# A minibinder against the strands and loops of a glyoxalase-family protein

An arginine projects from a strand of the target, next to a phenylalanine and within reach of both acidic and basic side chains of the binder. The target is a glyoxalase/fosfomycin resistance/dioxygenase domain-containing protein from Acidimicrobiales, and the 68-residue minibinder meets it through its own helices 2 and 3.

Target sequence: MGDQDRPPFHLAFPCTDLDAAVAFYEGLGCEVGRRNDHAAILDFFGHQIVAHRVADLEPQRGIYPRHFGVMVAPDVLDAIEADLRQLAPDRTVRAHRFAGQPTEHDSLQSRDPSGNVLEFKSYRSMEAAYAPSEARIGDLDG

Starting binder: GVSEEIKEMVLEKKDEYKDKVDDDTLEEILDRYVIYLFNEEGLTQDEVDELMDFADEAHAQYVKEKNQ

Predicted complex (target, then binder):
């Protein structure tokens, strides 16, 4: 019996230009497994993502668009940012969020060529990533 | 820098939600709204940083006044 930790995640999403989608994710270091004229399977940080070609796609709107990504160490986040700023400089933004709170983290967001939203995060620790939000402002030392 | 009109949009968003959600959720909504404005208004990274600071200050002031 081989080593078994956590099963990889699988996500499929639409794209309007499959070649552009593949080039974008390859630029992030994702390896293409297989593809045809309608879909491409990629290794996304150890998880499977699948881009499905569609004729048209409505833009996502609002403050809570669907998004995906991975939580990574700070040096990995910096490397992803450098790649995204080469691939999509006008669509890439970074923010340091919730300073002084248990959920403090860096957020790095971008969009692929079809407008699918990516968010990569770096928490100070994985424990912090799941910390309860019971602390009040001004009582964070407690 | 960030225009006064865009800062006012953040304040209007805060007022829209302040009586509908708890303080922590309001903070998250404002952070998400700044990223929304980045995308819709074409802000630079420096302008996002400024607007995030502005939103954080507005939220902190609201919480302070609420608790007095």
């Amino acid at each position: 019996m081989g080593d078994q930790d956590r099963p990889p995640f699988h996500l499929a999403f639409p794209c309007t230009d499959l070649d552009a989608a593949v080039a974008f994710y390859e630029g992030l270091g994702c390896e293409v497994g297989r593809r045809n004229d309608h879909a491409a399977i990629l290794d996304f940080f150890g998880h499977q993502i699948v881009a499905h070609r569609v004729a048209d796609l409505e833009p996502q709107r609002g403050i809570y668009p669907r998004h995906f990504g991975v939580m990574v160490a700070p040096d990995v986040l910096d490397a992803i940012e450098a790649d995204l700023r080469q691939l999509a400089p006008d669509r890439t933004v970074r923010a340091h969020r919730f300073a002084g709170q248990p959920t403090e983290h860096d957020s790095l967001q971008s969009r692929d060529p079809s407008g699918n939203v990516l968010e990569f995060k770096s928490y100070r620790s994985m424990e912090a990533a799941y910390a309860p939000s019971e602390a009040r402002i001004g009582d964070l030392d407690g | 820098g960030v225009s006064e009109e865009i800062k006012e949009m953040v304040l209007e968003k805060k007022d829209e939600y302040k009586d509908k959600v708890d303080d922590d959720t309001l903070e998250e909504i404002l952070d998400r709204y700044v990223i929304y404005l980045f995308n819709e208004e074409g802000l630079t990274q420096d302008e996002v940083d400024e607007l995030m600071d502005f939103a954080d200050e507005a939220h902190a002031q609201y919480v302070k006044e609420k608790n007095q």

All structures and outcomes here are computed predictions, untested by experiment. Each variant mutates the incumbent, meaning the best design so far, and is compared with it. A mutation is carried forward only when its variant becomes the incumbent.

## The far end of helix 2

Binder Phe38 lies against target Arg91, Thr92 and Val93. What does p.Phe38Gln do to complex formation?

Prediction: Complex formation is strongly disfavoured. The variant cannot be placed on the target with confidence. A flexible, polar amide is probably a poor substitute for a broad ring covering this surface.

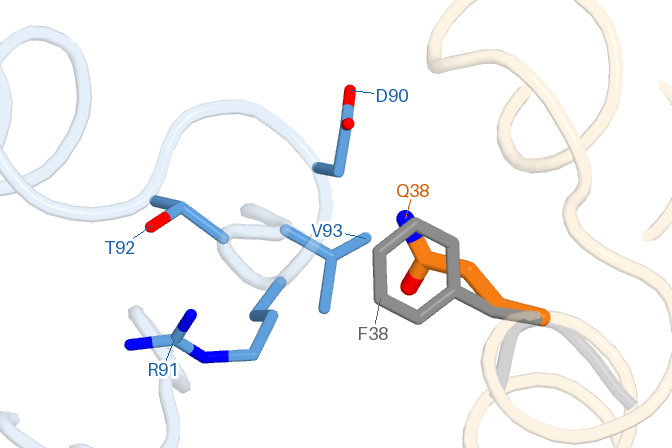
The p.Phe38Gln variant is laid onto the incumbent's pose, with the old side chain in gray, the new one in orange and target Asp90, Arg91, Thr92 and Val93 in blue. In every panel, a dashed line is a polar contact in that particular model; the text follows the consensus of the predictions, so the two can differ.

Binder Ile35 also rests on target Val93. Does the p.Ile35Tyr variant hold onto the target as well as before?

Prediction: No, it holds on far less well, and no reliable bound arrangement emerges. Tyrosine may be too bulky for a space that accommodates a compact, branched side chain.

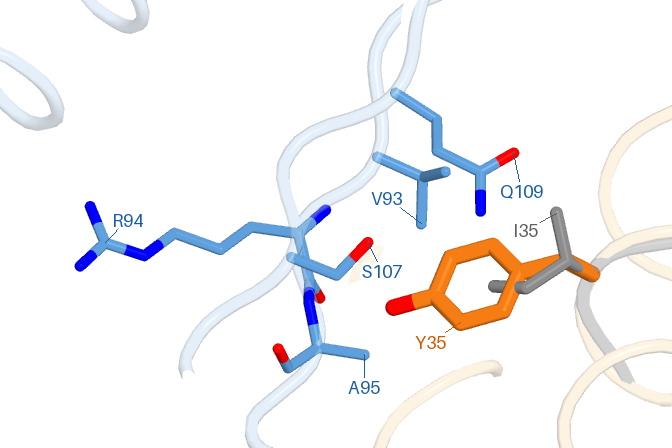
The p.Ile35Tyr variant is laid onto the incumbent's pose beside target Val93, Ala95 and Gln109.

## Helix 2 beside target Arg97, Phe98 and Tyr64

Binder Glu27 touches target Phe98 and hydrogen-bonds to target Gln101. Is binding worse or better with p.Glu27Ile?

Prediction: Neither; it is about the same. Isoleucine keeps the Phe98 contact and gives up the hydrogen bond, which suggests that this bond adds little.

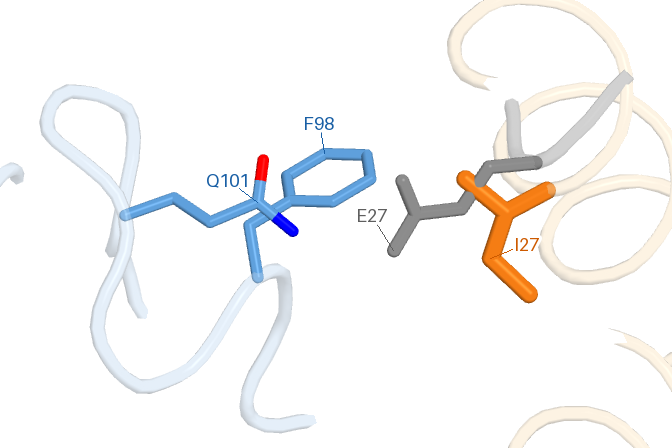
Mutation p.Glu27Ile is shown with target Phe98 and Gln101.

Binder Asp31 forms a salt bridge with target Arg97. Is the p.Asp31Ala variant a stronger binder?

Prediction: No, it binds about as well. Alanine only grazes Arg97, and binder Glu27 loses its packing against target Phe98. The salt bridge seems dispensable, perhaps because its attraction barely repays the cost of stripping water from the charges.

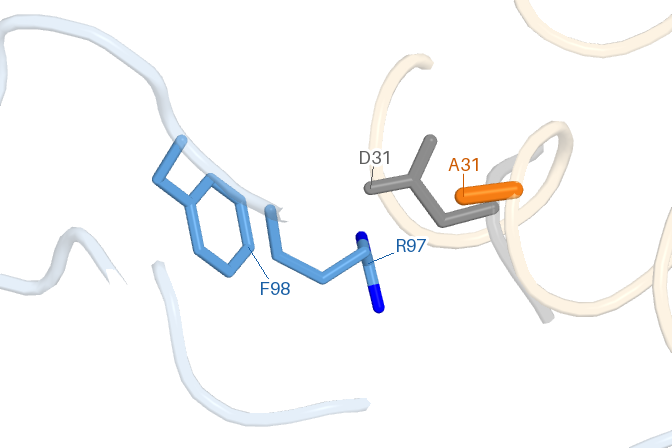
Mutation p.Asp31Ala is shown with target Arg97 and Phe98.

Binder Arg32 leans on target Tyr64 and forms a salt bridge with target Glu119, but sits near the like charge of target Arg97. How does p.Arg32Phe affect complex formation?

Prediction: Complex formation is disfavoured. The ring settles against target Ile63 and Tyr64, and binder Ile29 also gains contact with that tyrosine. Added packing and relief from repulsion apparently fail to make up for the lost Glu119 pairing.

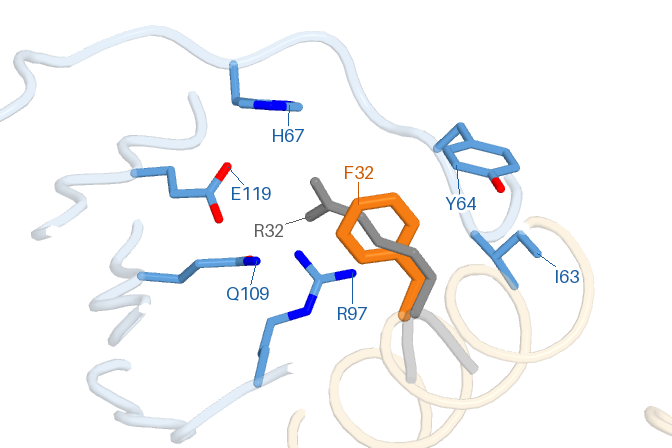
Mutation p.Arg32Phe is shown with target Ile63, Tyr64, Arg97 and Glu119.

Binder Asp31 is still paired with target Arg97 in the incumbent. Does the p.Asp31Lys variant hold on as well?

Prediction: No, it holds on much less well, with no dependable placement on the target. Since alanine is tolerated here, the likely cause is the long, positive side chain arriving beside Arg97 rather than the missing salt bridge.

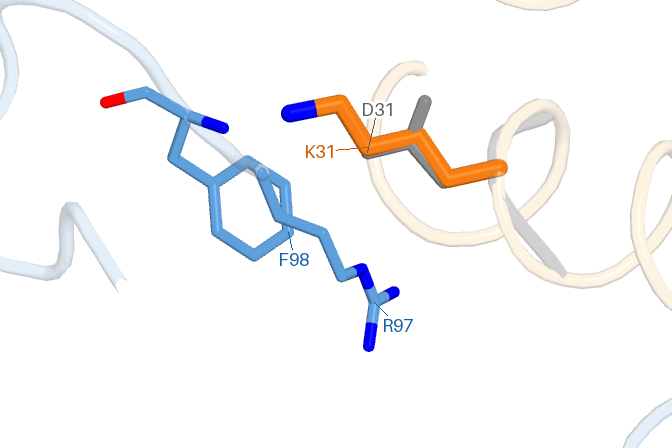
The p.Asp31Lys variant is laid onto the incumbent's pose beside target Arg97 and Phe98.

Binder Glu28 lies against target Phe98. Is binding worse or better with p.Glu28Asp?

Prediction: Better, and this variant becomes the incumbent. Asp28 hydrogen-bonds to target Tyr64 and forms a salt bridge with target Arg97, while binder Ile29 gains packing against Tyr64. The charge is unchanged, so the benefit probably comes from a shorter side chain positioning the carboxylate for both partners.

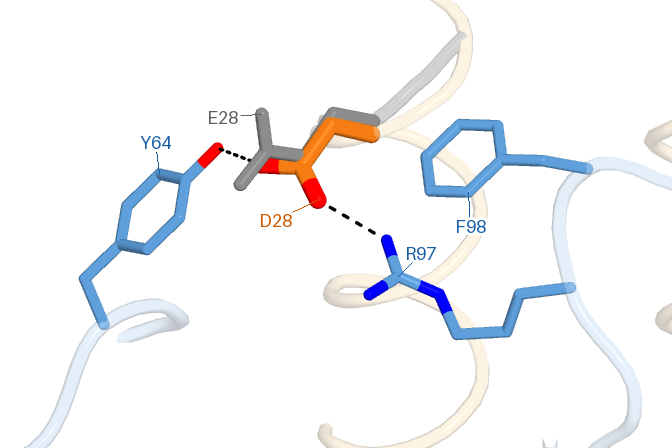
Mutation p.Glu28Asp is shown with target Tyr64, Arg97 and Phe98.

Binder Glu27 retains its contact with target Phe98 and its hydrogen bond to target Gln101. Is the p.Glu27Leu variant a stronger binder?

Prediction: No, it binds about as well. Leucine keeps only the Phe98 contact, and binder Met52 now meets target Ala95. As with isoleucine, a hydrocarbon side chain seems to serve about as well as glutamate here.

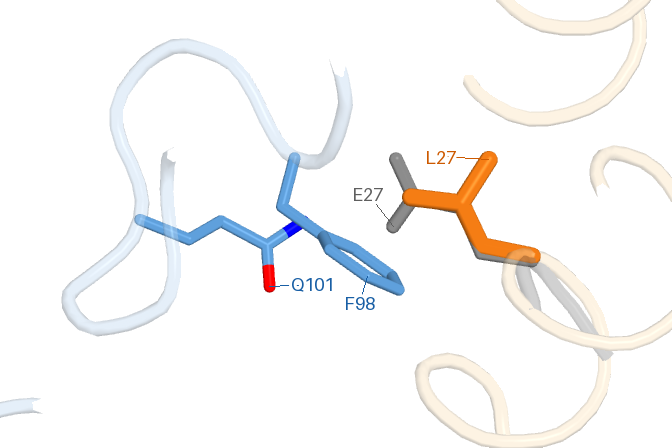
Mutation p.Glu27Leu is shown with target Phe98 and Gln101.

Binder Ile29 nestles against target Ile63 and Tyr64. What does p.Ile29Leu do to complex formation?

Prediction: Complex formation is essentially unaffected. Leucine only brushes those two residues, while binder Asp24 and Glu27 gain salt bridges with target Arg136. The new pairings may offset the looser packing, or neither change may matter much.

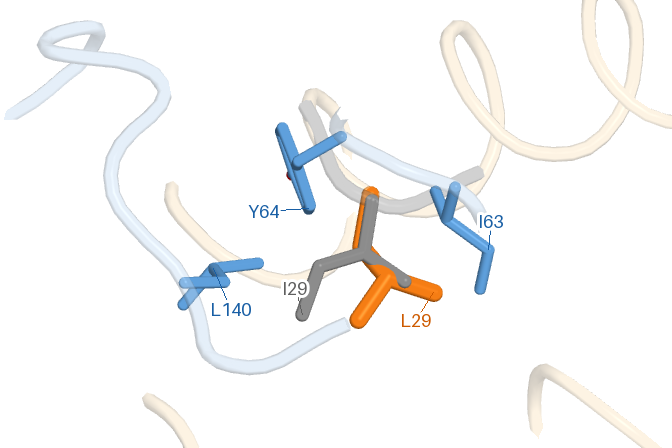
Mutation p.Ile29Leu is shown with target Ile63, Tyr64 and Leu140.

## Helix 2 beside target Arg91

Binder Asn39, hydrogen-bonded to target Arg111 in the starting design, scarcely reaches it in the incumbent. Does the p.Asn39Tyr variant hold on as well as before?

Prediction: Yes, and even better, so it becomes the incumbent, with Asp28 retained. Tyr39 lies against target Arg91 and Arg111 and hydrogen-bonds to the Arg91 backbone. Tyrosine probably suits this spot because its ring offers a flat face to the arginines while its hydroxyl reaches a polar partner.

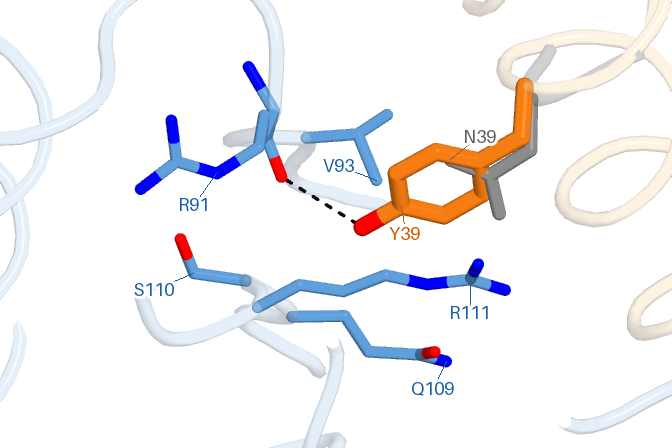
Mutation p.Asn39Tyr is shown with target Arg91, Val93 and Arg111.

Next door, binder Phe38 covers target Arg91, Thr92 and Val93. Is binding worse or better with p.Phe38Met?

Prediction: Far worse. Methionine reaches Arg91 and Val93 but loses Thr92. Elsewhere, binder Ile35 gains contact with target Gln109, and binder Asp31 stops packing against target Arg97. Together with the glutamine result, this suggests that position 38 needs the breadth and rigidity of a ring as well as hydrophobicity.

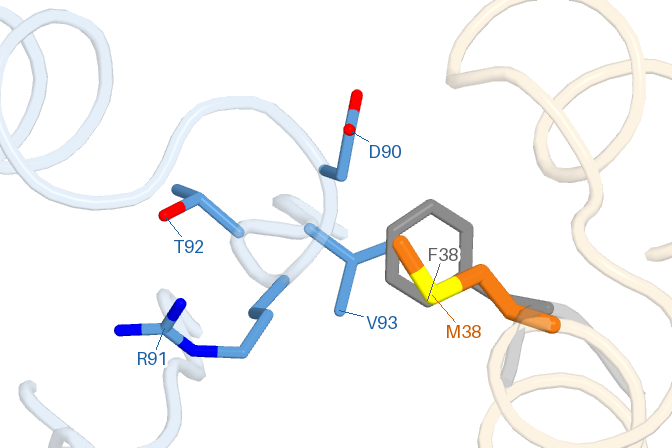
Mutation p.Phe38Met is shown with target Asp90, Arg91, Thr92 and Val93.

## Helix 3 and the middle of helix 2

Binder Asp49, on helix 3, makes only glancing contact with target Arg94. Is the p.Asp49Asn variant a stronger binder?

Prediction: No, it binds about as well. Asparagine is just as loosely engaged, and binder Ile29 and Arg32 lose their packing against target Ile63. The negative charge is probably too peripheral to contribute much.

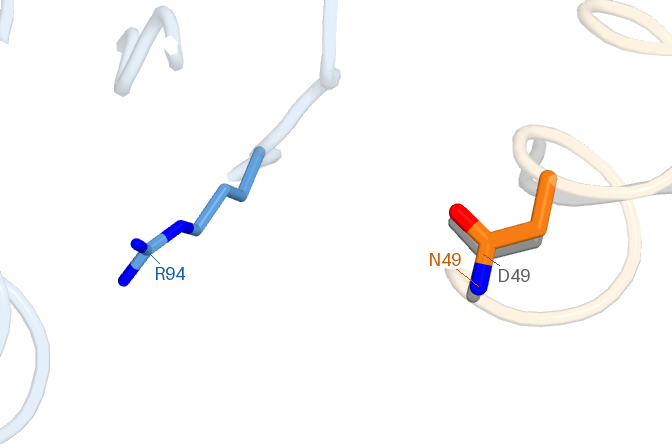
Mutation p.Asp49Asn is shown with target Arg94.

On helix 2, binder Ile29 still rests on target Ile63 and Tyr64. With binder Tyr39 now present, how does p.Ile29Leu affect complex formation?

Prediction: Complex formation is again largely unaffected. Leucine skims both residues, binder Asp28 loses packing against Tyr64, and Ile63 trades its contact with binder Arg32 for one with binder Lys13. This target loop appears to tolerate small rearrangements.

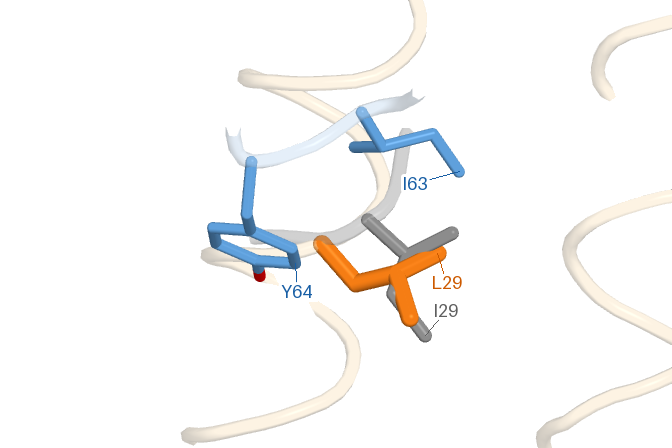
Mutation p.Ile29Leu is shown with target Ile63 and Tyr64.

Binder Gln45, on helix 3, hydrogen-bonds to target Arg85 and to the backbone of target Arg94, against which it also packs. Does the p.Gln45Val variant hold on as well as before?

Prediction: No, it holds on far less well, and its position on the target becomes uncertain. Valine is shorter and its side chain cannot form hydrogen bonds, so the mutation probably removes a polar anchor for this helix.

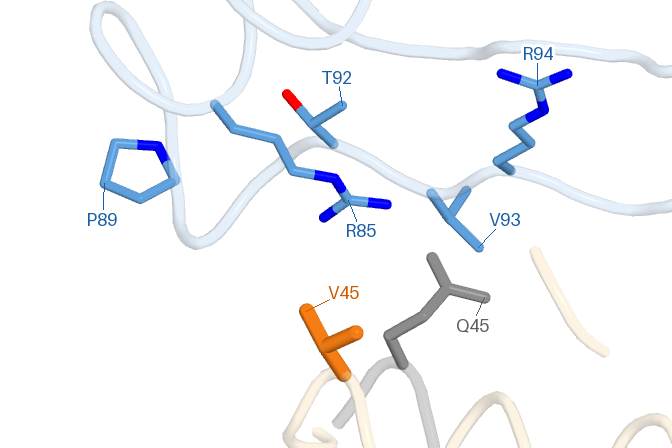
The p.Gln45Val variant is laid onto the incumbent's pose beside target Arg85, Thr92 and Arg94.

On helix 2, binder Asp31 both packs against target Arg97 and forms a salt bridge with it. Is binding worse or better with p.Asp31Gln?

Prediction: Better, and the mutation joins Asp28 and Tyr39 in the incumbent. Gln31 keeps the packing and hydrogen-bonds to Arg97, while target Val93 gains contact with binder Tyr39 and loses it with binder Ile35. With Asp28 already supplying a countercharge, a neutral amide may engage the arginine without crowding two acids together. Alanine and lysine enter an earlier incumbent, so comparison with them is indirect.

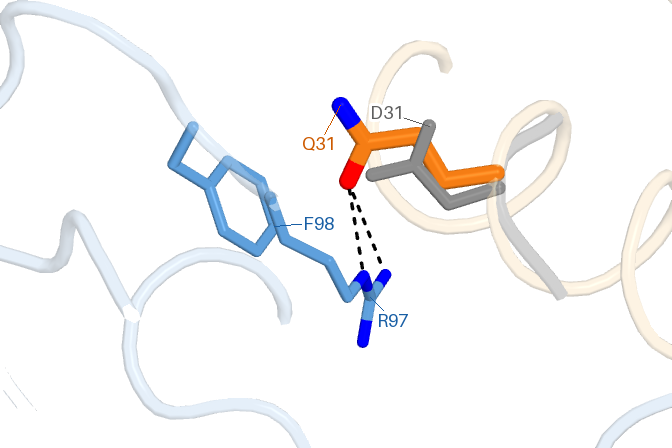
Mutation p.Asp31Gln is shown with target Arg97 and Phe98.

Binder Val48, on helix 3, sits against target Val93. Is the p.Val48Asn variant a stronger binder?

Prediction: No, it is a much weaker binder. Asparagine still meets Val93, but the binder shifts. Its Arg32 loses the salt bridge to target Glu119, its Ile29 leaves target Ile63, and its Phe38 leaves target Arg91. A polar amide probably sits badly on this nonpolar patch, unsettling contacts well beyond its own.

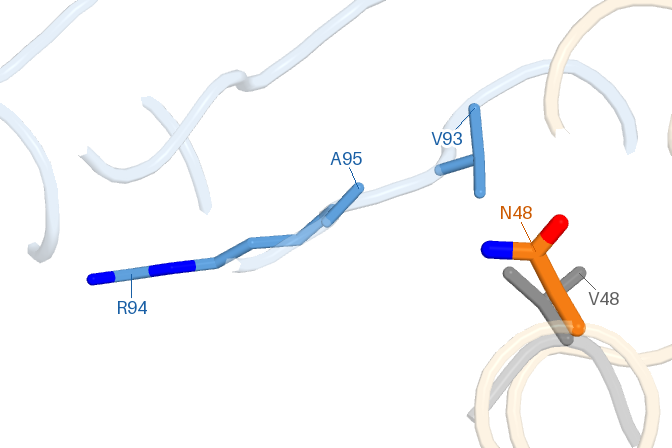
Mutation p.Val48Asn is shown with target Val93, Arg94 and Ala95.

## The whole interface

The best design overall is p.Glu28Asp + p.Asp31Gln + p.Asn39Tyr. It is predicted to bind far better than the starting design, and its interface is modelled with confidence.

Final binder: GVSEEIKEMVLEKKDEYKDKVDDDTLEDILQRYVIYLFYEEGLTQDEVDELMDFADEAHAQYVKEKNQ

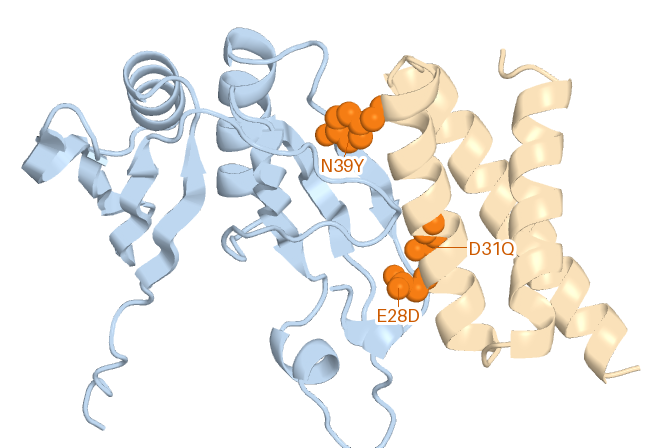
The final complex has the target in pale blue and the binder in pale orange, with side chains that differ from the start as orange spheres.

What does this target want from a binder? Around target Val93, the predictions favour closely fitted nonpolar side chains: phenylalanine at binder position 38, valine at 48 and isoleucine rather than tyrosine at 35. Beside that patch they favour hydrogen bonds to the target's backbone, from tyrosine at 39 and glutamine at 45.

Around target Arg97, they favour a short acid at binder position 28, a neutral amide at 31 alongside it, and arginine at 32 to pair with target Glu119. Binder positions 27, 29 and 49 accept the substitutions tried with little predicted change.

The predictions argue against replacing the ring at binder position 38, adding a bulky ring at 35, placing a positive charge at 31 or putting a polar amide at 48. They also argue against trading the polar contacts at 32 and 45 for hydrophobic side chains.